The target is the ATP synthase epsilon chain from Eubacteriales: MSNTFTVNIISPGKEPFIAEVESLTTVLEDGEIEFQADHAAIIVSTIPTTTIIKSGEKRENFFTSSGIIYFKDNVLKFCCDAFERSSEIDVIRAENSKKRAEERIKKAVNIDIERAKRSLARANARLNTSNK

The starting binder is a nanobody, numbered sequentially along its chain: QVQLVESGGGLVQAGGSLRLSCAASGRTFSINVMAWFRQAPGKEREFVAAVNWGGRTDYADSVKGRFTISRDNAKNTVFLQMNSLKPEDTAVYYCAAISGSWDDDDAEDYNYWGQGTQVTVSS

In silico complex, binder last:
Amino acid sequence: MSNTFTVNIISPGKEPFIAEVESLTTVLEDGEIEFQADHAAIIVSTIPTTTIIKSGEKRENFFTSSGIIYFKDNVLKFCCDAFERSSEIDVIRAENSKKRAEERIKKAVNIDIERAKRSLARANARLNTSNK
Amino acid sequence: QVQLVESGGGLVQAGGSLRLSCAASGRTFSINVMAWFRQAPGKEREFVAAVNWGGRTDYADSVKGRFTISRDNAKNTVFLQMNSLKPEDTAVYYCAAISGSWDDDDAEDYNYWGQGTQVTVSS
């Protein structure tokens, strides 16, 4: 009868975030997903977004980059390229990254537009997360 | 501080292969992404390939299928295997690195740069 499950967010070179939580909401390529205790086993790929973790009245917002969620036996492992708490985000760096990506897309000639769009997505996700 | 030293550049005929190496030294424990960029005379520096600590790679469209990036985390070394080289691959190749949790492969996000190694592909 547990309301909670274990979340373990992992990225290279950073201390994991490990907590007992009531829900985790993030975004997949095809839409938003929310995990709760005793969710069926699943493996999914994520895109850069704000990941929202709730426990009781507490809400904690993370930027999470592209990654994979593996949920089984009431444990969610979120392995991503990077994650940052809203308070850890370097807003100036994210703003500059956004501007550079937008300029590359705008030029539209002899550039890798898909890489520029991915950079823009990461920058926007960081900026959106830092506002929360 | 991190220092990056490239090696393996040189002259090669079109269709040939080269393998570039870049060794990182100093405070390497925080390096997440290592990458290769290149710059031809009169052109802007362009992205070639990147690999993060976990082994995820990304490539510029112009080199996909011909170039392979890899890294040896124990030696703090990144490699670029360049096959099927073309004259348009002629450039100075730069090794670069991002520290911390930043995962962007945009050149202006890279904290550390090598001095570059010349690759020349003759027709």

All structures and binding outcomes here are computed predictions, not laboratory measurements.

## Mutant 1

Are the edits tryptophan 102 to glutamate and aspartate 109 to glutamate predicted to make the binder engage the target more strongly?

No, about as strongly, so the starting design remains the incumbent. In CDR3, Trp102 rests against the target's Arg93, Ala94 and Arg126, whereas Glu102 forms a salt bridge with Arg122. Glu109 keeps the aspartate's bonds to target Arg93 and Arg100 and adds a hydrogen bond to Ser97. The pose shifts, and gains and losses may cancel.

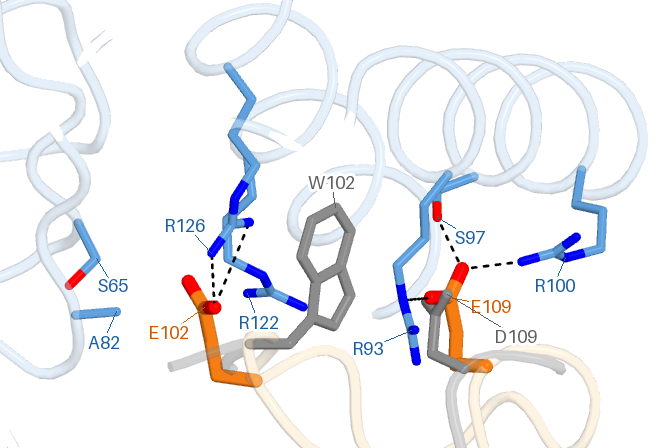
Tryptophan 102 and aspartate 109 to glutamate, old side chains gray and new orange, with target residues including Arg93 and Arg122 blue. Each close-up shows one of several predicted models, with close polar atoms joined by dashes; the discussion ignores those that don't recur across predictions.

## Mutant 2

Should we expect tryptophan 102 to valine with aspartate 104 to glycine to boost binding?

No, expect a decline. The mutant cannot be placed confidently on the target. It gives up both the large ring and Asp104's bonds to target Ser97, Ser119 and Arg122, and either loss could be responsible.

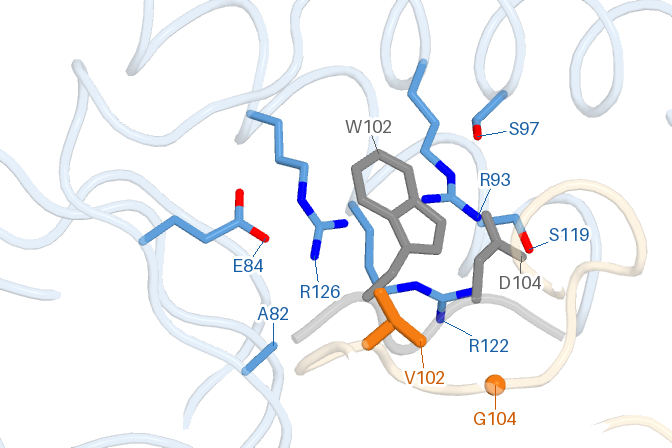
Tryptophan 102 to valine and aspartate 104 to glycine, with target Arg93, Ser119 and Arg122.

## Mutant 3

What are arginine 56 to lysine and isoleucine 98 to phenylalanine expected to do to binding?

Probably weaken it greatly, with no reliable pose. Arg56 in CDR2 lies against target Asp81 in a salt bridge, while Ile98 in CDR3 makes no lasting contact. Lysine may pair less well, or phenylalanine may distort its loop.

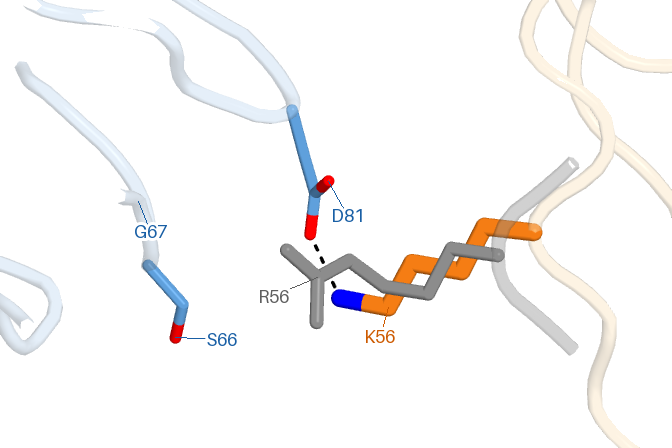
Arginine 56 to lysine, with target Asp81.

## Mutant 4

Is aspartate 106 to tryptophan predicted to outperform the incumbent?

No, it underperforms. Asp106 in CDR3 forms salt bridges with the target's Arg100 and Arg104. Tryptophan instead lies against Arg104, Arg115, Ala116 and Ser119, hydrogen bonding to the last. On these positively charged helices, added packing apparently cannot replace charge pairing.

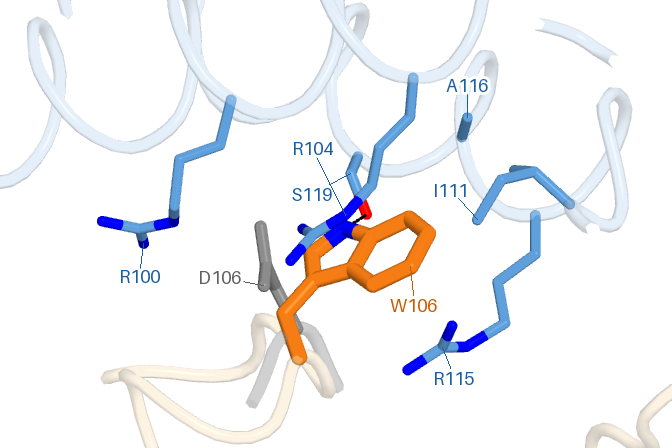
Aspartate 106 to tryptophan, with target Arg100, Arg104 and Ser119.

## Mutant 5

Does tryptophan 102 to proline hurt predicted binding?

Yes, badly, and the binder's placement becomes uncertain. Proline probably cannot reach target Arg93 and Arg126 as the tryptophan does, and it may also constrain the CDR3 backbone.

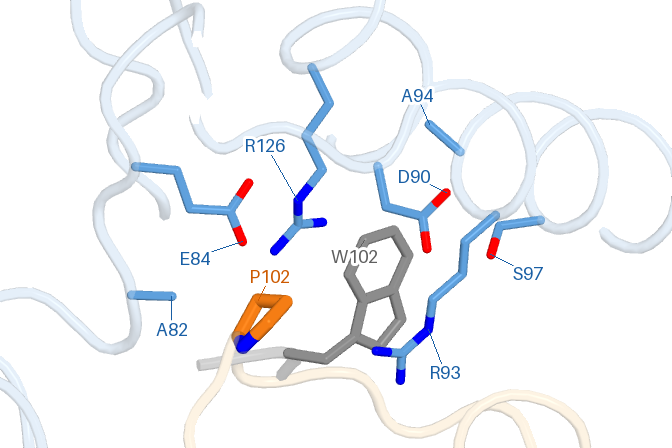
Tryptophan 102 to proline, with target Arg93, Ala94 and Arg126.

## Mutant 6

Do arginine 56 to glutamate and asparagine 111 to glutamate reduce predicted affinity?

Yes, it seems to decrease, and no dependable pose emerges. Glu56 puts a negative charge where arginine pairs with target Asp81, so repulsion is plausible. Asn111 in CDR3 has no regular contact to lose, but its edit may contribute too.

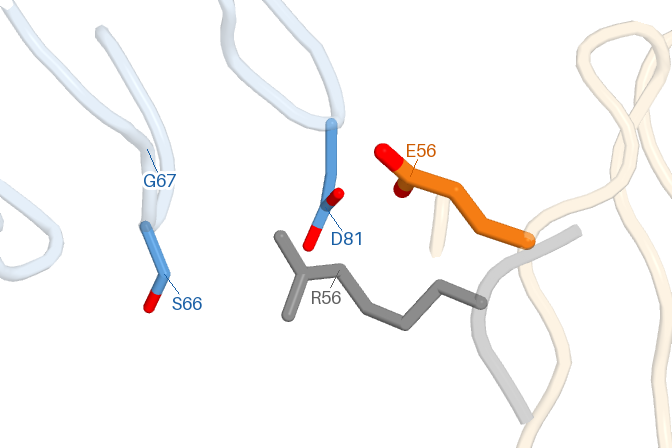
Arginine 56 to glutamate, with target Asp81.

## Mutant 7

Is tryptophan 102 to isoleucine predicted to let the binder engage more strongly?

No, far less strongly, without a settled pose. Together with valine and proline, this suggests that hydrophobicity is not enough. None offers the target's arginines an aromatic face or an opposite charge.

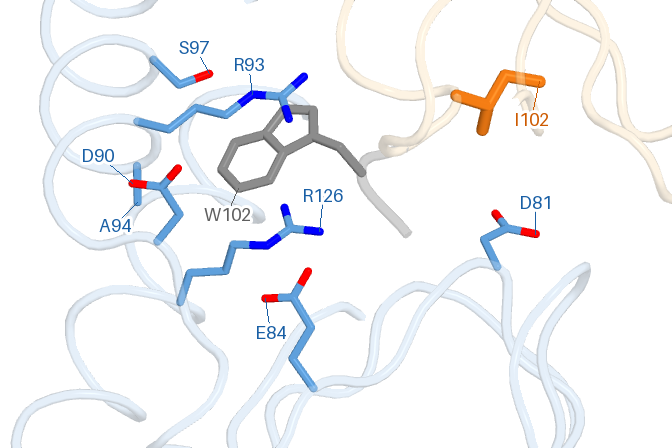
Tryptophan 102 to isoleucine, overlaid on the earlier pose, with target Arg93 and Arg126.

## Mutant 8

Should we expect serine 101 to tyrosine with aspartate 109 to glutamate to boost binding?

Yes, a boost is likely, and this mutant becomes the incumbent. Ser101 in CDR3 hydrogen bonds to target Glu84. Tyrosine instead presses against Asp81 and Arg122 and makes a backbone hydrogen bond to Arg126. The longer Glu109 again reaches target Ser97 while holding Arg93 and Arg100. This comparison cannot divide the credit.

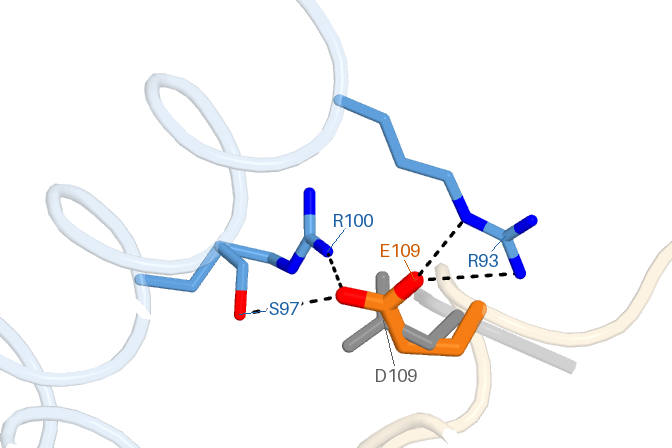
Aspartate 109 to glutamate, with target Arg93, Ser97 and Arg100.

## Mutant 9

What would you expect aspartate 58 to glutamine and aspartate 103 to asparagine to do to binding?

Probably weaken it sharply, leaving no trustworthy pose. Asp58 in CDR2 pairs with target Arg115, and Asp103 in CDR3 pairs with Arg122 while hydrogen bonding to Ser97 and Ser119. Amides can hydrogen bond but are neutral, so losing one or both salt bridges is the likely cause.

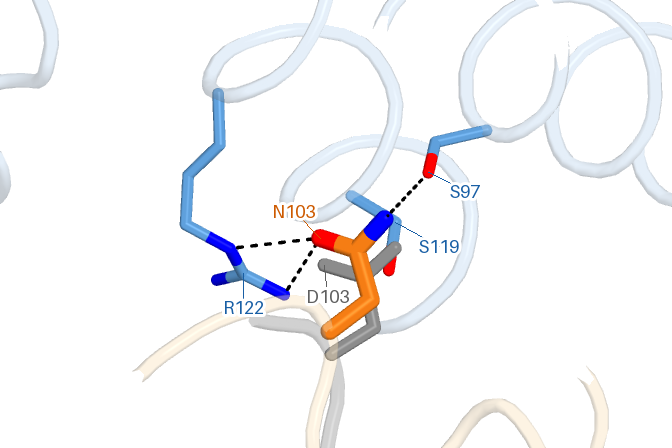
Aspartate 103 to asparagine, with target Ser97, Ser119 and Arg122.

## Mutant 10

Is aspartate 103 to glutamate expected to beat the incumbent?

No, it falls short. Glutamate keeps the bonds to target Ser119 and Arg122 but loses Ser97. With charge unchanged, the shorter side chain seems the better fit.

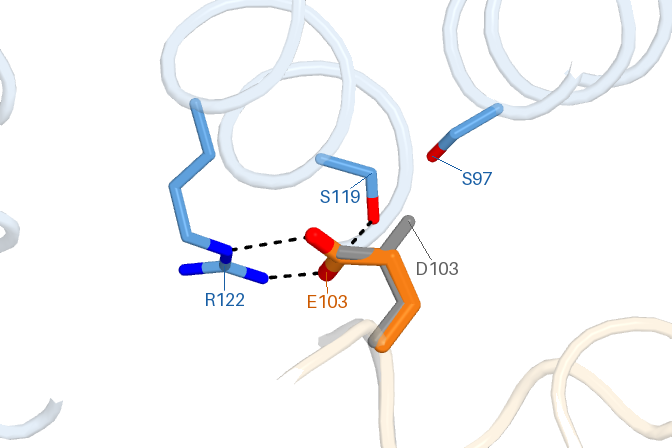
Aspartate 103 to glutamate, with target Ser97, Ser119 and Arg122.

## Mutant 11

Does glutamate 109 to tyrosine hurt modelled binding?

Yes, severely, and the pose is in doubt. Glu109 bridges target Arg93 and Arg100 and bonds to Ser97. A bulky, neutral ring cannot form those salt bridges, which likely explains the drop.

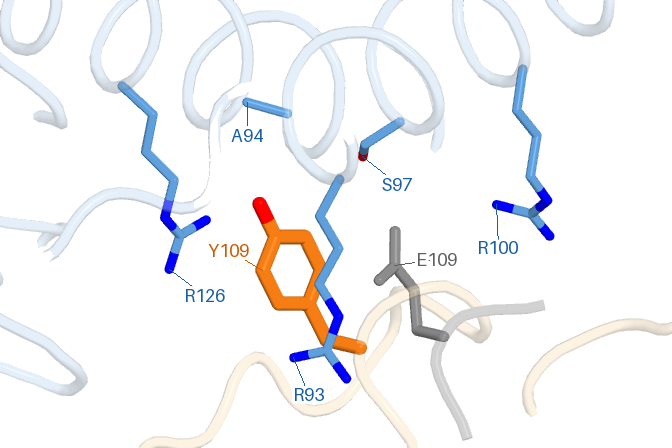
Glutamate 109 to tyrosine, with target Arg93, Ser97 and Arg100.

## Mutant 12

Does tryptophan 102 to glutamate reduce predicted affinity?

No, it seems to increase, and the edit joins the incumbent. Glu102 trades the ring's packing for salt bridges with target Arg122 and Arg126. The binder's Tyr101 now lies against target Arg93 and Arg126, perhaps taking over the tryptophan's role. Mutant 1 differs only in lacking this tyrosine and merely matches the start, which supports that reading.

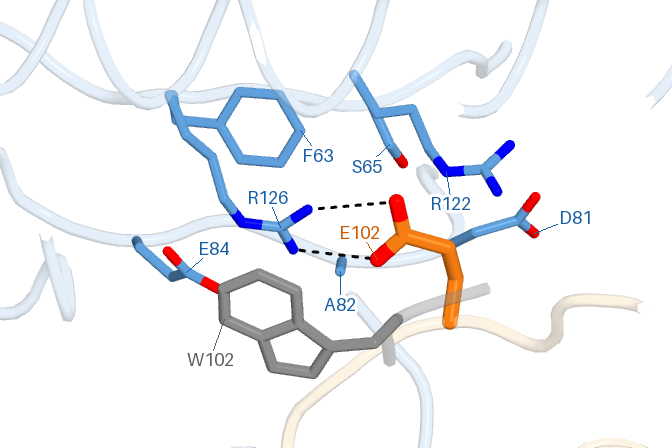
Tryptophan 102 to glutamate, with target Asp81, Arg122 and Arg126.

## Mutant 13

Are glycine 100 to aspartate and asparagine 111 to aspartate predicted to strengthen engagement?

Yes, and both carry forward. Asn111 only grazes target Arg93, whereas Asp111 forms a salt bridge with it. Gly100 in CDR3 brushes target Ala82 and Glu84, and Asp100 makes no lasting contact. The new bridge is the visible explanation, though neither edit is tested alone.

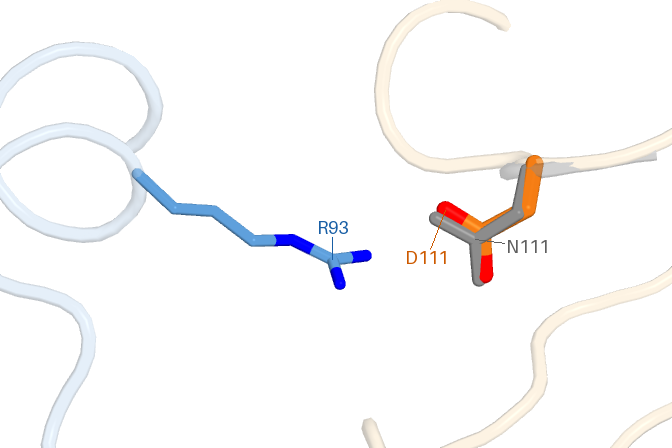
Asparagine 111 to aspartate, with target Arg93.

## Mutant 14

Should we expect glutamate 109 to arginine to boost binding?

No, expect a steep decline and no credible pose. The edit reverses the charge facing target Arg93 and Arg100, presumably turning attraction into repulsion.

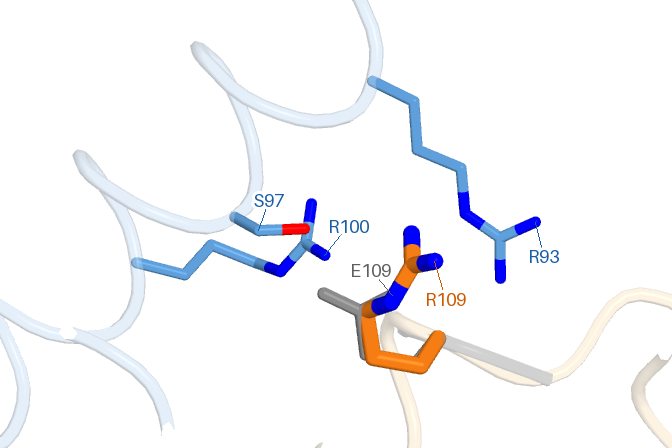
Glutamate 109 to arginine, overlaid on the earlier pose, with target Arg93, Ser97 and Arg100.

## Mutant 15

What is valine 33 to alanine expected to do to binding?

Probably strengthen it, making this the new incumbent. Neither side chain at this CDR1 position steadily touches the target, so direct contacts do not explain the gain. The smaller residue may let the loops settle differently: the binder's Asn32 gains hydrogen bonds to the backbone of target Pro12 and Asp81, and its Ser99 backbone bonds to Arg93, although Glu109 loses its salt bridge there.

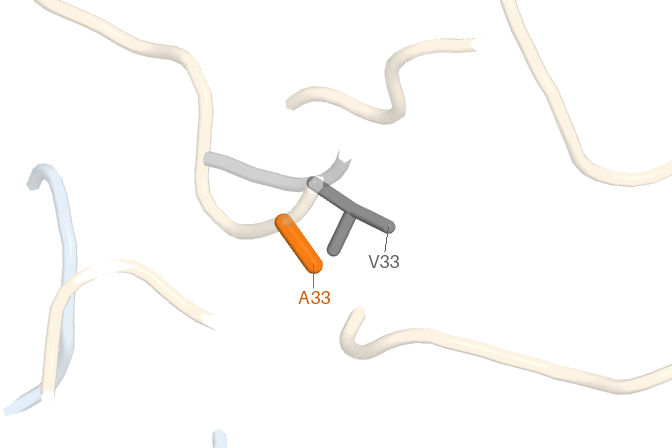
Valine 33 to alanine, with no target residue close enough to draw.

## Mutant 16

Is aspartate 58 to glycine predicted to outperform the incumbent?

No, it underperforms by a wide margin. The salt bridge to target Arg115 disappears, as does the bond from the binder's Asn32 to target Pro12. This single edit suggests that Asp58 is an important anchor.

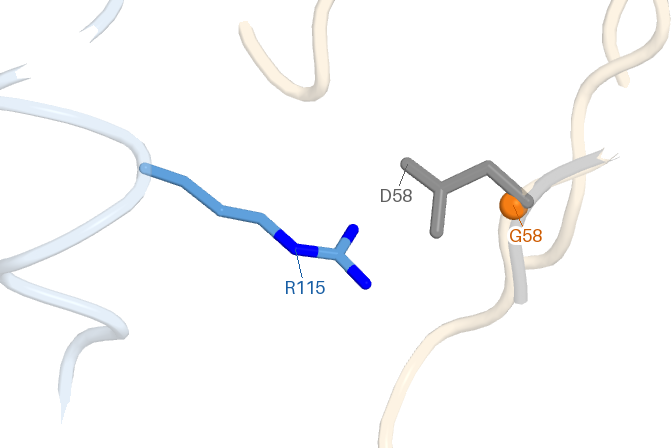
Aspartate 58 to glycine, with target Arg115.

## Mutant 17

Does aspartate 111 to lysine hurt predicted binding?

Yes, greatly. Lysine loses the salt bridge to target Arg93, which probably repels it. The binder's Glu109 regains that partner, but contacts with target Pro12 and Lys107 are lost elsewhere.

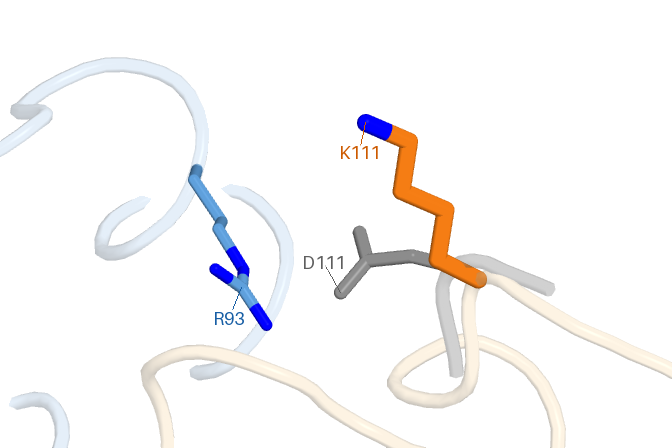
Aspartate 111 to lysine, with target Arg93.

## What the predictions favor

The best design is mutant 15, carrying Ala33, Asp100, Tyr101, Glu102, Glu109 and Asp111. It is predicted to bind far better than the start, with a confidently modelled interface: QVQLVESGGGLVQAGGSLRLSCAASGRTFSINAMAWFRQAPGKEREFVAAVNWGGRTDYADSVKGRFTISRDNAKNTVFLQMNSLKPEDTAVYYCAAISDYEDDDDAEEYDYWGQGTQVTVSS

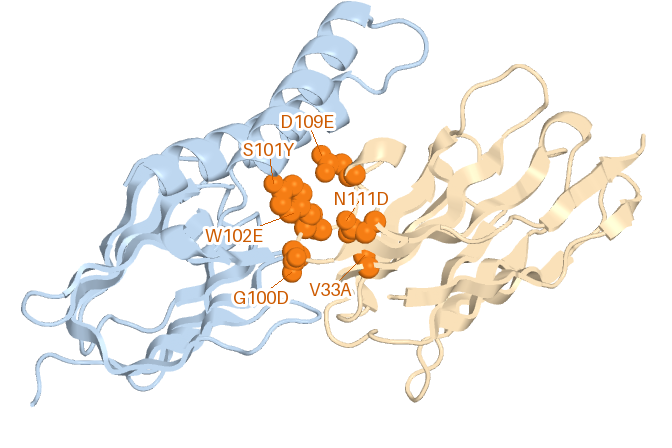
The final complex, with the target pale blue, the binder pale orange and the changed side chains as orange spheres.

The predictions favor an acidic CDR3 against the target's arginine-rich helices. The binder's Glu102 pairs with target Arg122 and Arg126, Asp104 with Arg104 and Arg122, Asp105 with Arg104, Asp106 and Glu109 with Arg100, and Asp111 with Arg93. Tyrosine at binder position 101 supplies an aromatic face for target Arg93 and Arg126, and aspartate is preferred to glutamate at 103.

Outside CDR3, they favor the binder's Asp58 opposite target Arg115 and a small alanine at 33, with Arg56 retained opposite target Asp81 and Trp53 against Pro12. They disfavor positive charge at binder positions 109 and 111, aromatic replacements for the acids at 106 and 109, removal of the acid at 58, and proline or branched aliphatic side chains at 102.